# Side-chain changes in a nanobody against a four helix bundle protein

The target, a four helix bundle protein: MYQDLKVYQSAMGLCVVVYRITTGFPRIERFGLVSQMRRAAVSVSSNVAEGAERHSLKEQLRFYYIARGSITELKTQLDLSQRLGYICQDSVNVTNETYKLLNGLIRSVNYRIKQQAEPVTSNQ

The starting nanobody (VHH), numbered sequentially along its chain: DVQLVESGGGSVQAGGSLRLSCAASGKTSAIVVYGWFRQAPGKEREGVAAGYVGLGTPYYADSVKGRFTVSLDNAENTVYLQMNSLKPEDTALYYCAAKGARYASRSLSPEGWYWGQGTQVTVSS

In silico complex, binder last:
Amino acid sequence: MYQDLKVYQSAMGLCVVVYRITTGFPRIERFGLVSQMRRAAVSVSSNVAEGAERHSLKEQLRFYYIARGSITELKTQLDLSQRLGYICQDSVNVTNETYKLLNGLIRSVNYRIKQQAEPVTSNQ
Amino acid sequence: DVQLVESGGGSVQAGGSLRLSCAASGKTSAIVVYGWFRQAPGKEREGVAAGYVGLGTPYYADSVKGRFTVSLDNAENTVYLQMNSLKPEDTALYYCAAKGARYASRSLSPEGWYWGQGTQVTVSS
């Protein structure tokens, strides 16, 4: 089940942190950074879940790359938020665990795709 | 705007275990980081552990790494500190701490924390 994936659990935790972090943002950002950052965070967990439910390894990768793109978008928005004085520098790094876990999953799926394309067969 | 109440302190022999609890109330939705600090007699308050709410691995001080574990019960707004393999040097007043978004960091520096009143842990040899 995708709920048991470490990366999914990490992505859901990232959503919680982003929602709490953006609760403290200025009111002017309600439909700006707050809305955009929350959408990017939700996209990470949503695309991990959707990828994990695909039977095709190539389809799984497609969704995992979308999820990784959303992490990068969120990281950029966190960096901007720090430069605007909304958050401390350490909070820019809240994406790091999820990014590392997602990259590990992508590597695993890529390896499995390579194994399918280059199977070891006995000479007959 | 946030109140923190620690419990679970007590006396144990070296090698023993204790589990501290910290109940949070008030504007808990504004809390981004939970932490634990301790202060031994005659010493300055030192950071024990800190972590983001809902995110995986907390930061731990080197002196407690591998022995102490922080966990969170979101339904009860309660943070726990599981302390295993306790040593006499772990004897201290233990404080629960929380930070909002402005100062959100796993840094164990004292800036920006809301503090509980503390619970005493005493480890005898």
């Amino acid at each position: 089940m995708y709920q048991d994936l470490k990366v999914y659990q990490s992505a859901m935790g990232l959503c919680v942190v982003v929602y709490r972090i953006t609760t403290g943002f200025p009111r002017i950002e309600r439909f700006g950074l707050v809305s955009q950052m929350r959408r990017a965070a939700v996209s990470v967990s949503s695309n991990v879940a959707e990828g994990a439910e695909r039977h095709s390894l190539k389809e799984q990768l497609r969704f995992y790359y979308i999820a990784r793109g959303s992490i990068t978008e969120l990281k950029t928005q966190l960096d901007l938020s720090q430069r605007l004085g909304y958050i401390c520098q350490d909070s820019v790094n809240v994406t790091n665990e999820t990014y590392k876990l997602l990259n590990g999953l992508i590597r695993s799926v890529n390896y499995r795709i390579k194994q399918q394309a280059e199977p070891v067969t006995s000479n007959q | 705007d946030v109140q923190l109440v620690e419990s679970g302190g007590g006396s144990v022999q070296a090698g023993g275990s204790l589990r501290l609890s910290c109940a949070a109330s008030g504007k808990t939705s504004a809390i981004v980081v939970y932490g634990w600090f301790r202060q031994a007699p005659g010493k300055e308050r030192e950071g024990v552990a800190a972590g983001y709410v809902g995110l995986g691995t907390p930061y731990y001080a080197d002196s407690v790494k591998g022995r102490f574990t922080v966990s969170l019960d979101n339904a009860e707004n309660t943070v726990y500190l599981q302390m295993n393999s306790l040593k006499p040097e772990d004897t201290a007043l233990y404080y629960c701490a929380a930070k909002g978004a402005r100062y959100a960091s796993r840094s164990l520096s004292p800036e920006g924390w809301y503090w509980g009143q503390g619970t005493q842990v005493t480890v005898s040899s």

All structures and binding effects here are model predictions, and experiments might show something different.

1. The first change was A101I in the binder's CDR3, where alanine rested against target I21. Predicted affinity fell, and the starting design remained the running best. The variant could not be placed reliably on the target, so its contacts were unknown. The branched isoleucine may have been too bulky for a space that suited a methyl group.

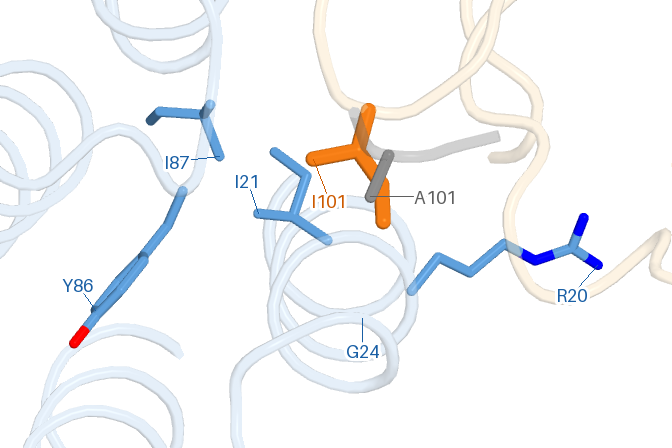
A101I near target R20, I21, G24, Y86 and I87, with the old side chain in gray, the new one in orange and target residues in blue. Each close-up shows one of several predicted models, with close polar atoms joined by dashes; the text counts only contacts that most of the models share.

2. Y52H replaced a CDR2 tyrosine that lay against target V17 and V94 and hydrogen-bonded to target D90 and S91, including the S91 backbone. The change was expected to hurt and was dropped. No dependable model of the complex emerged, but the smaller, more polar histidine ring was plausibly a poorer partner for the valines.

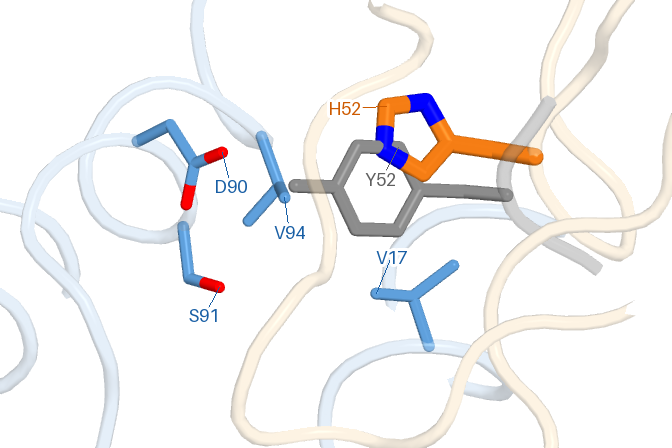
Y52H beside target V17, D90, S91 and V94.

3. Y52W changed the same tyrosine, while R102G removed a CDR3 arginine that hydrogen-bonded to the backbone of target G85. Together they lowered predicted affinity, and neither was kept. The binding geometry was uncertain. Tryptophan might have crowded the site, or glycine might have loosened the loop, and the trial could not separate these effects.

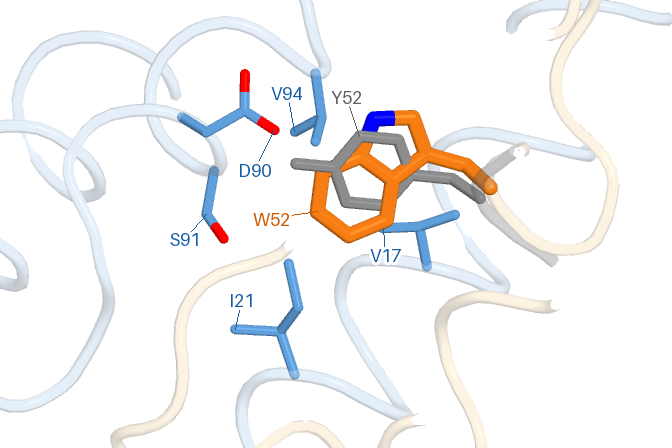
Y52W among target V17, I21, D90, S91 and V94.

4. L55I was paired with S105T. In CDR2, L55 contacted target G13, L14, V17 and V94, and in CDR3, S105 sat against target D90. Predicted affinity went down, leaving the running best unchanged. The modelled complex was too uncertain to read. Both changes put a branch next to the backbone, which could have disturbed the fit of either loop.

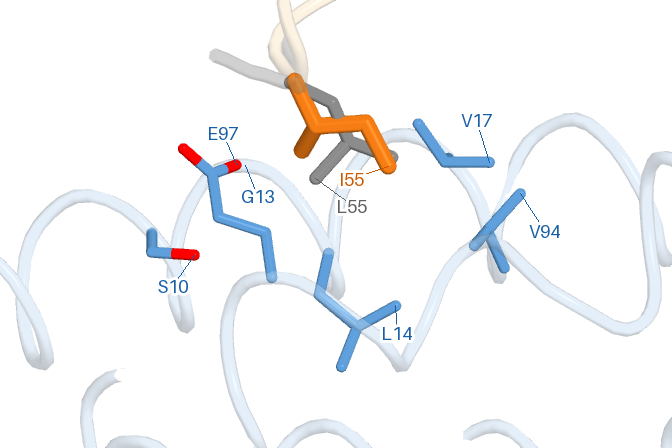
L55I with target S10, G13, L14, V17, V94 and E97.

5. Y52F took the hydroxyl off the tyrosine that met target V17 and V94 and hydrogen-bonded to D90 and S91. Predicted affinity stayed about level, and the running best retained tyrosine. Phenylalanine lost the hydrogen bonds but still lay against the same target residues. This suggested that the ring mattered more than the hydroxyl, whose bonds may only have repaid the cost of leaving water.

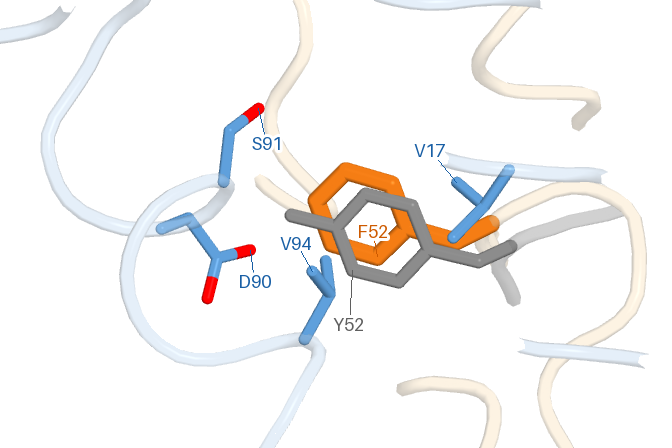
Y52F next to target V17, D90, S91 and V94.

6. S29N and R102K came together. S29 in CDR1 grazed target R20, and binder R102 made its hydrogen bond to the backbone of target G85. Predicted affinity rose, and the variant became the running best. N29 lightly touched target R20 and T23, while K102 brushed the target loop from G85 to C88 without that bond. Elsewhere, binder Y52 settled against target S91, and binder L55 lost its packing with target L14. These modest shifts did not explain the gain, and neither change could be credited alone.

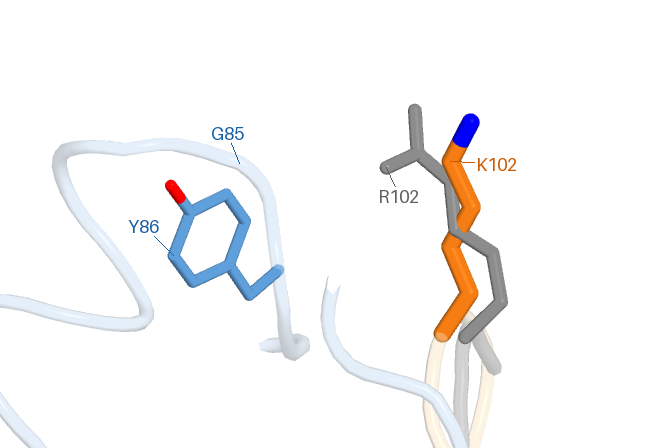
R102K alongside target G85 and Y86.

7. I31Y and V32W placed aromatic residues side by side in CDR1. The I31 backbone had hydrogen-bonded to target R20, and V32 had rested on target R20 and I21. The pair was expected to hurt badly and was discarded. With no trustworthy placement of the variant, the cause remained open, though large rings may not have fitted where the loop ran close to the target helix.

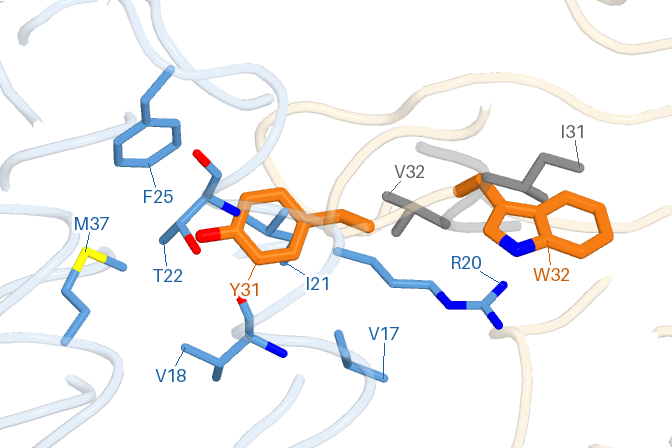
I31Y and V32W, laid onto the earlier design's pose, with target residues including V17, R20, I21 and F25.

8. T28W and N29Q enlarged two other CDR1 residues. T28 bonded through its backbone to target R20, and N29 made glancing contact with target R20 and T23. A fall in predicted affinity ruled the pair out. W28 kept the backbone hydrogen bond, and the Q29 backbone also bonded to R20. Binder K102 gained a backbone bond with target C88, and binder L55 reached target G13. However, binder Y52 lost its packing and hydrogen bond with target D90, along with its bond to the S91 backbone. A poorer seating of that ring may have outweighed the additions.

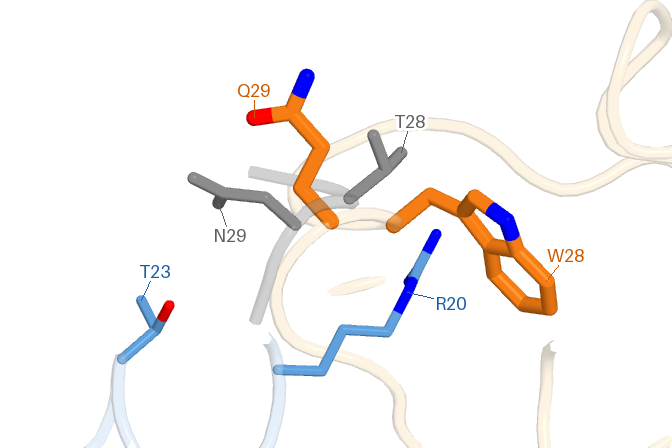
T28W and N29Q near target R20 and T23.

9. Y52L put an aliphatic side chain in place of the tyrosine, which by then lay against target V17, D90, S91 and V94 with its hydrogen bonds intact. Predicted affinity declined, so tyrosine stayed. Leucine only skimmed V94. Binder L55 gained contact with target G13 and L14, but binder R106 lost its salt bridge and backbone hydrogen bond to target D90. Hydrophobicity alone seemed insufficient without the reach and flat face of the ring.

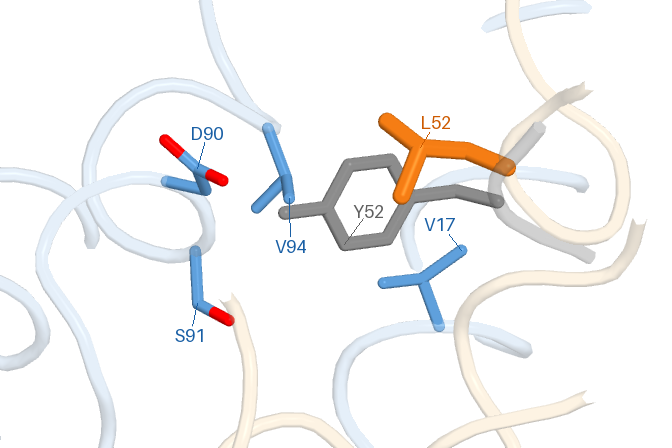
Y52L with target V17, D90, S91 and V94.

10. G56N gave a side chain to a CDR2 glycine whose backbone hydrogen-bonded to target E97. This was expected to help greatly, and it joined S29N and R102K in the running best. N56 made only faint contact with E97, and the backbone bond was absent from this model, so the contacts did not account for the result. One possibility was that asparagine, which tolerates many of the backbone angles open to glycine, preserved the turn while making it less flexible.

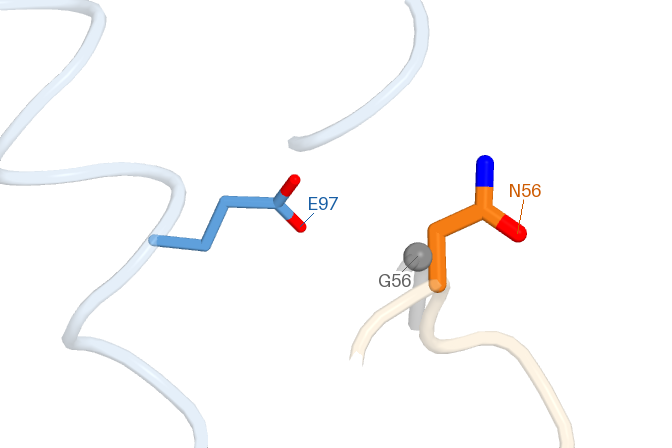
G56N beside target E97.

11. L55I returned, this time alone, at a leucine that now contacted target V17 and V94. Predicted affinity dropped, and leucine was retained. Isoleucine held on to V17 but lost V94, although binder N56 formed a backbone hydrogen bond to target E97. Because the two side chains are isomers, shape was the likely cause: leucine branches farther from the backbone and could apparently span both valines.

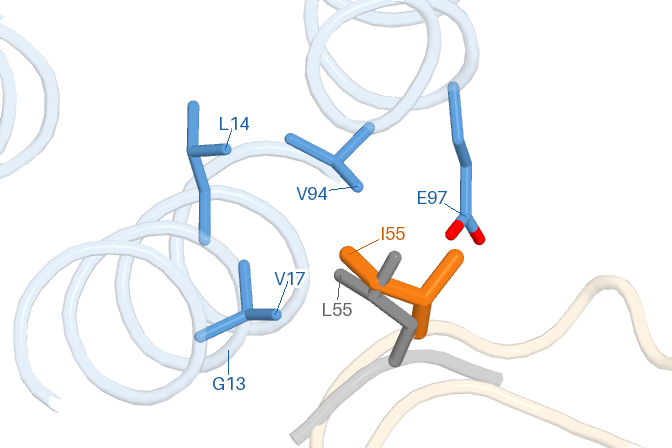
L55I among target G13, L14, V17, V94 and E97.

12. Y52N substituted a small amide for the ring that covered target V17, D90, S91 and V94. Predicted affinity fell sharply, and the change was rejected. Asparagine scarcely reached V17 and reproduced none of the tyrosine's hydrogen bonds. Binder L55 lost its hold on target V17 and V94, as did binder V32 on target I21. New contacts from binder V53, N56 and S105 to target V16, E97 and D90, respectively, did not compensate. The ring appeared to support the hydrophobic packing around it as well as its own.

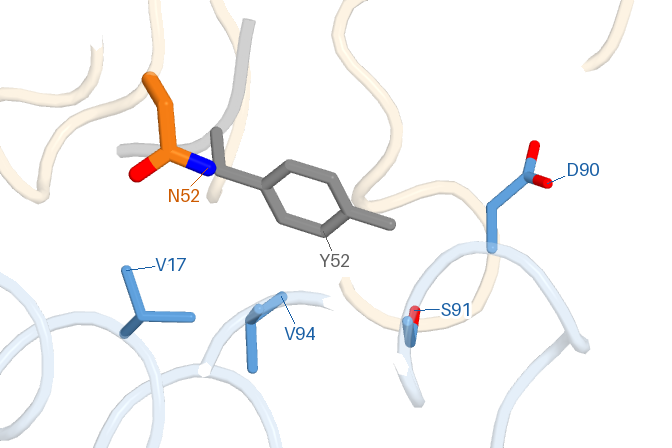
Y52N near target V17, D90, S91 and V94.

13. V53Y and G54H added bulk to CDR2, where V53 leaned on target R20 and G54 lay just within reach of target G13 and V16. The combination was expected to hurt and was set aside. H54 fitted against G13 and V16 and hydrogen-bonded to R20, and binder L55 and N56 also gained contacts. Yet Y53 merely brushed target V17 and R20, and binder Y52 lost its packing with target S91. Those losses, or strain from replacing glycine, may have cost more than the new contacts returned.

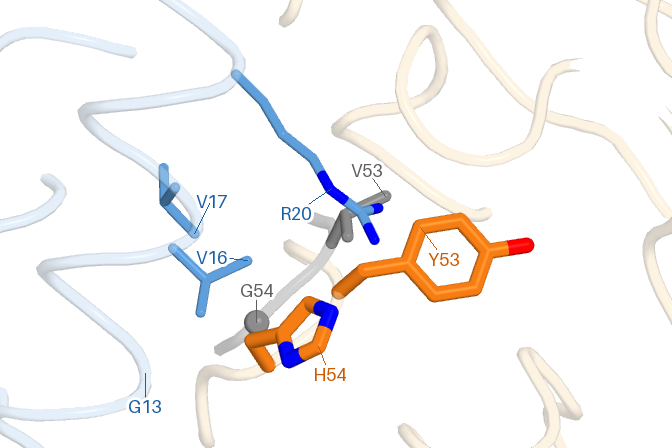
V53Y and G54H with target G13, V16, V17 and R20.

14. V53I and A101S altered the binder residues lying against target R20 and I21, respectively. Predicted affinity hardly moved, and neither was carried forward. Both contacts survived, and S101 added a hydrogen bond to the I21 backbone. Alongside trial 1, this was consistent with position 101 accepting small side chains, although opposing effects of the two changes could have cancelled.

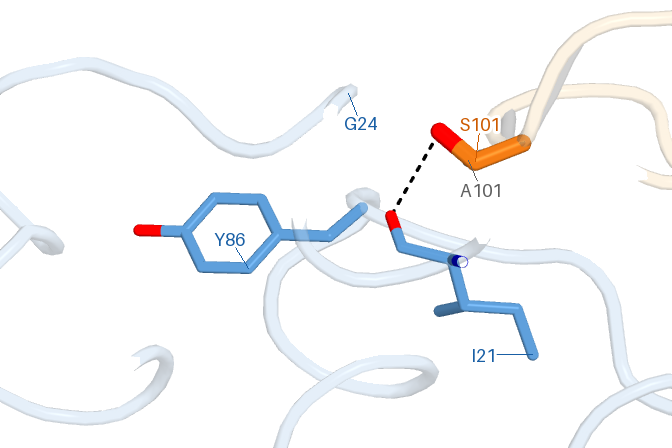
A101S next to target I21, G24 and Y86.

15. A30S and V32P were made in CDR1, where A30 grazed target T23 and V32 sat against target R20 and I21. Predicted affinity rose, and both entered the running best. S30 lightly touched R20 and T23, and P32 kept the valine's contacts. The binder's N56 backbone bonded to target E97, while its Y52 lost packing with target S91. Proline may have steadied the loop without the bulk introduced in trial 7, but its contribution was not isolated from that of serine.

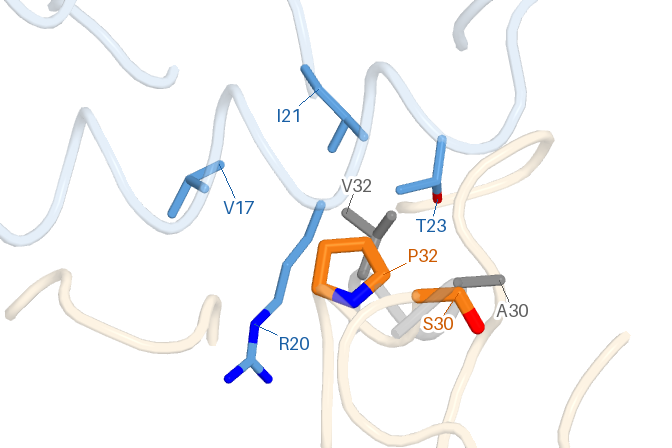
A30S and V32P near target V17, R20, I21 and T23.

16. Y103F removed the hydroxyl from a CDR3 tyrosine in marginal contact with target C88. It was expected neither to help nor to hurt, and the running best stood. Phenylalanine touched C88 just as lightly, suggesting that the hydroxyl did little at this edge of the interface.

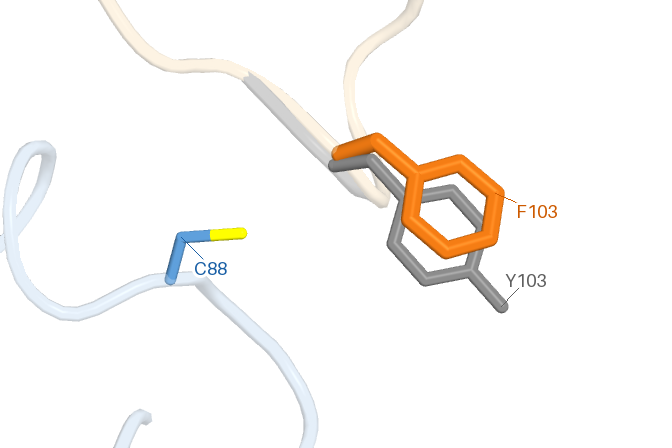
Y103F beside target C88.

17. T28K and Y103R introduced positive charges at T28, whose backbone bonded to target R20, and at Y103, which skimmed target C88. Predicted affinity was essentially unchanged, and the pair was not adopted. Both contacts persisted, and binder L55 regained packing with target L14. The tolerance probably arose because neither contact depended much on the side chain.

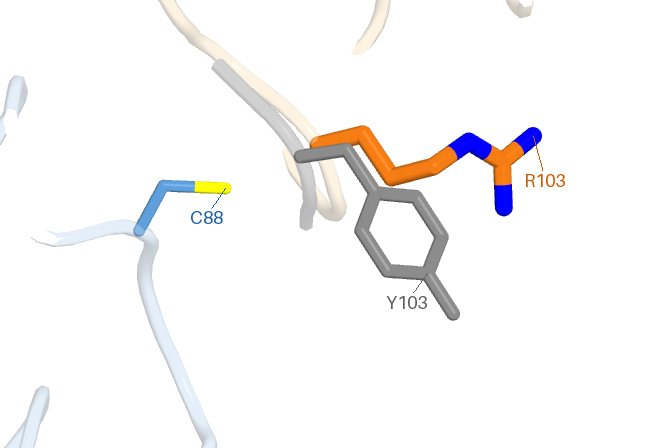
Y103R alongside target C88.

The best design overall came from trial 15 and carried S29N, A30S, V32P, G56N and R102K. Its predicted affinity was far above that of the starting nanobody, and its interface was modelled with confidence.

The final sequence: DVQLVESGGGSVQAGGSLRLSCAASGKTNSIPVYGWFRQAPGKEREGVAAGYVGLNTPYYADSVKGRFTVSLDNAENTVYLQMNSLKPEDTALYYCAAKGAKYASRSLSPEGWYWGQGTQVTVSS

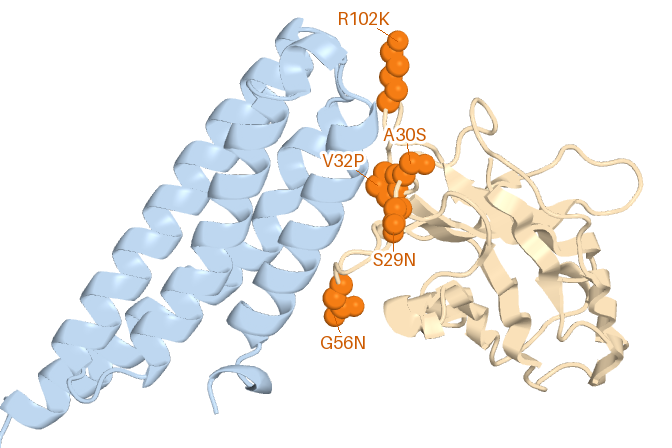
The whole final complex, with the target in pale blue, the binder in pale orange and the side chains that differ from the start as orange spheres.

Against this target, the predictions favored a six-membered aromatic ring at binder position 52 and leucine at 55, together covering target V17 and V94. Tyrosine and phenylalanine served about equally at 52, whereas histidine, leucine and especially asparagine were disfavored. Asparagine was strongly preferred to glycine at 56, where the final backbone bonded to target E97 and the neighboring binder T57 lay against that glutamate.

Around target R20 and I21, the predictions favored compact binder residues: proline at 32 (tested with serine at 30), valine or perhaps isoleucine at 53, and alanine or perhaps serine at 101. R20 also hydrogen-bonded to the binder's T28 and I31 backbones and to framework N74. In CDR3, the R106 salt bridge to target D90 and the A104 backbone bond to target S91 completed the interface, though neither binder position was varied. At the rim, binder N29 and K102 were favored as a pair, and position 103 was tolerant.

The predictions argued against moving the branch point at 55 and against added bulk, whether isoleucine at 101 or the paired changes that put rings at 28, at 31 and 32, or at 53 and 54. Extra hydrogen bonds were no assurance of higher predicted affinity, and a close fit of shape appeared to matter more.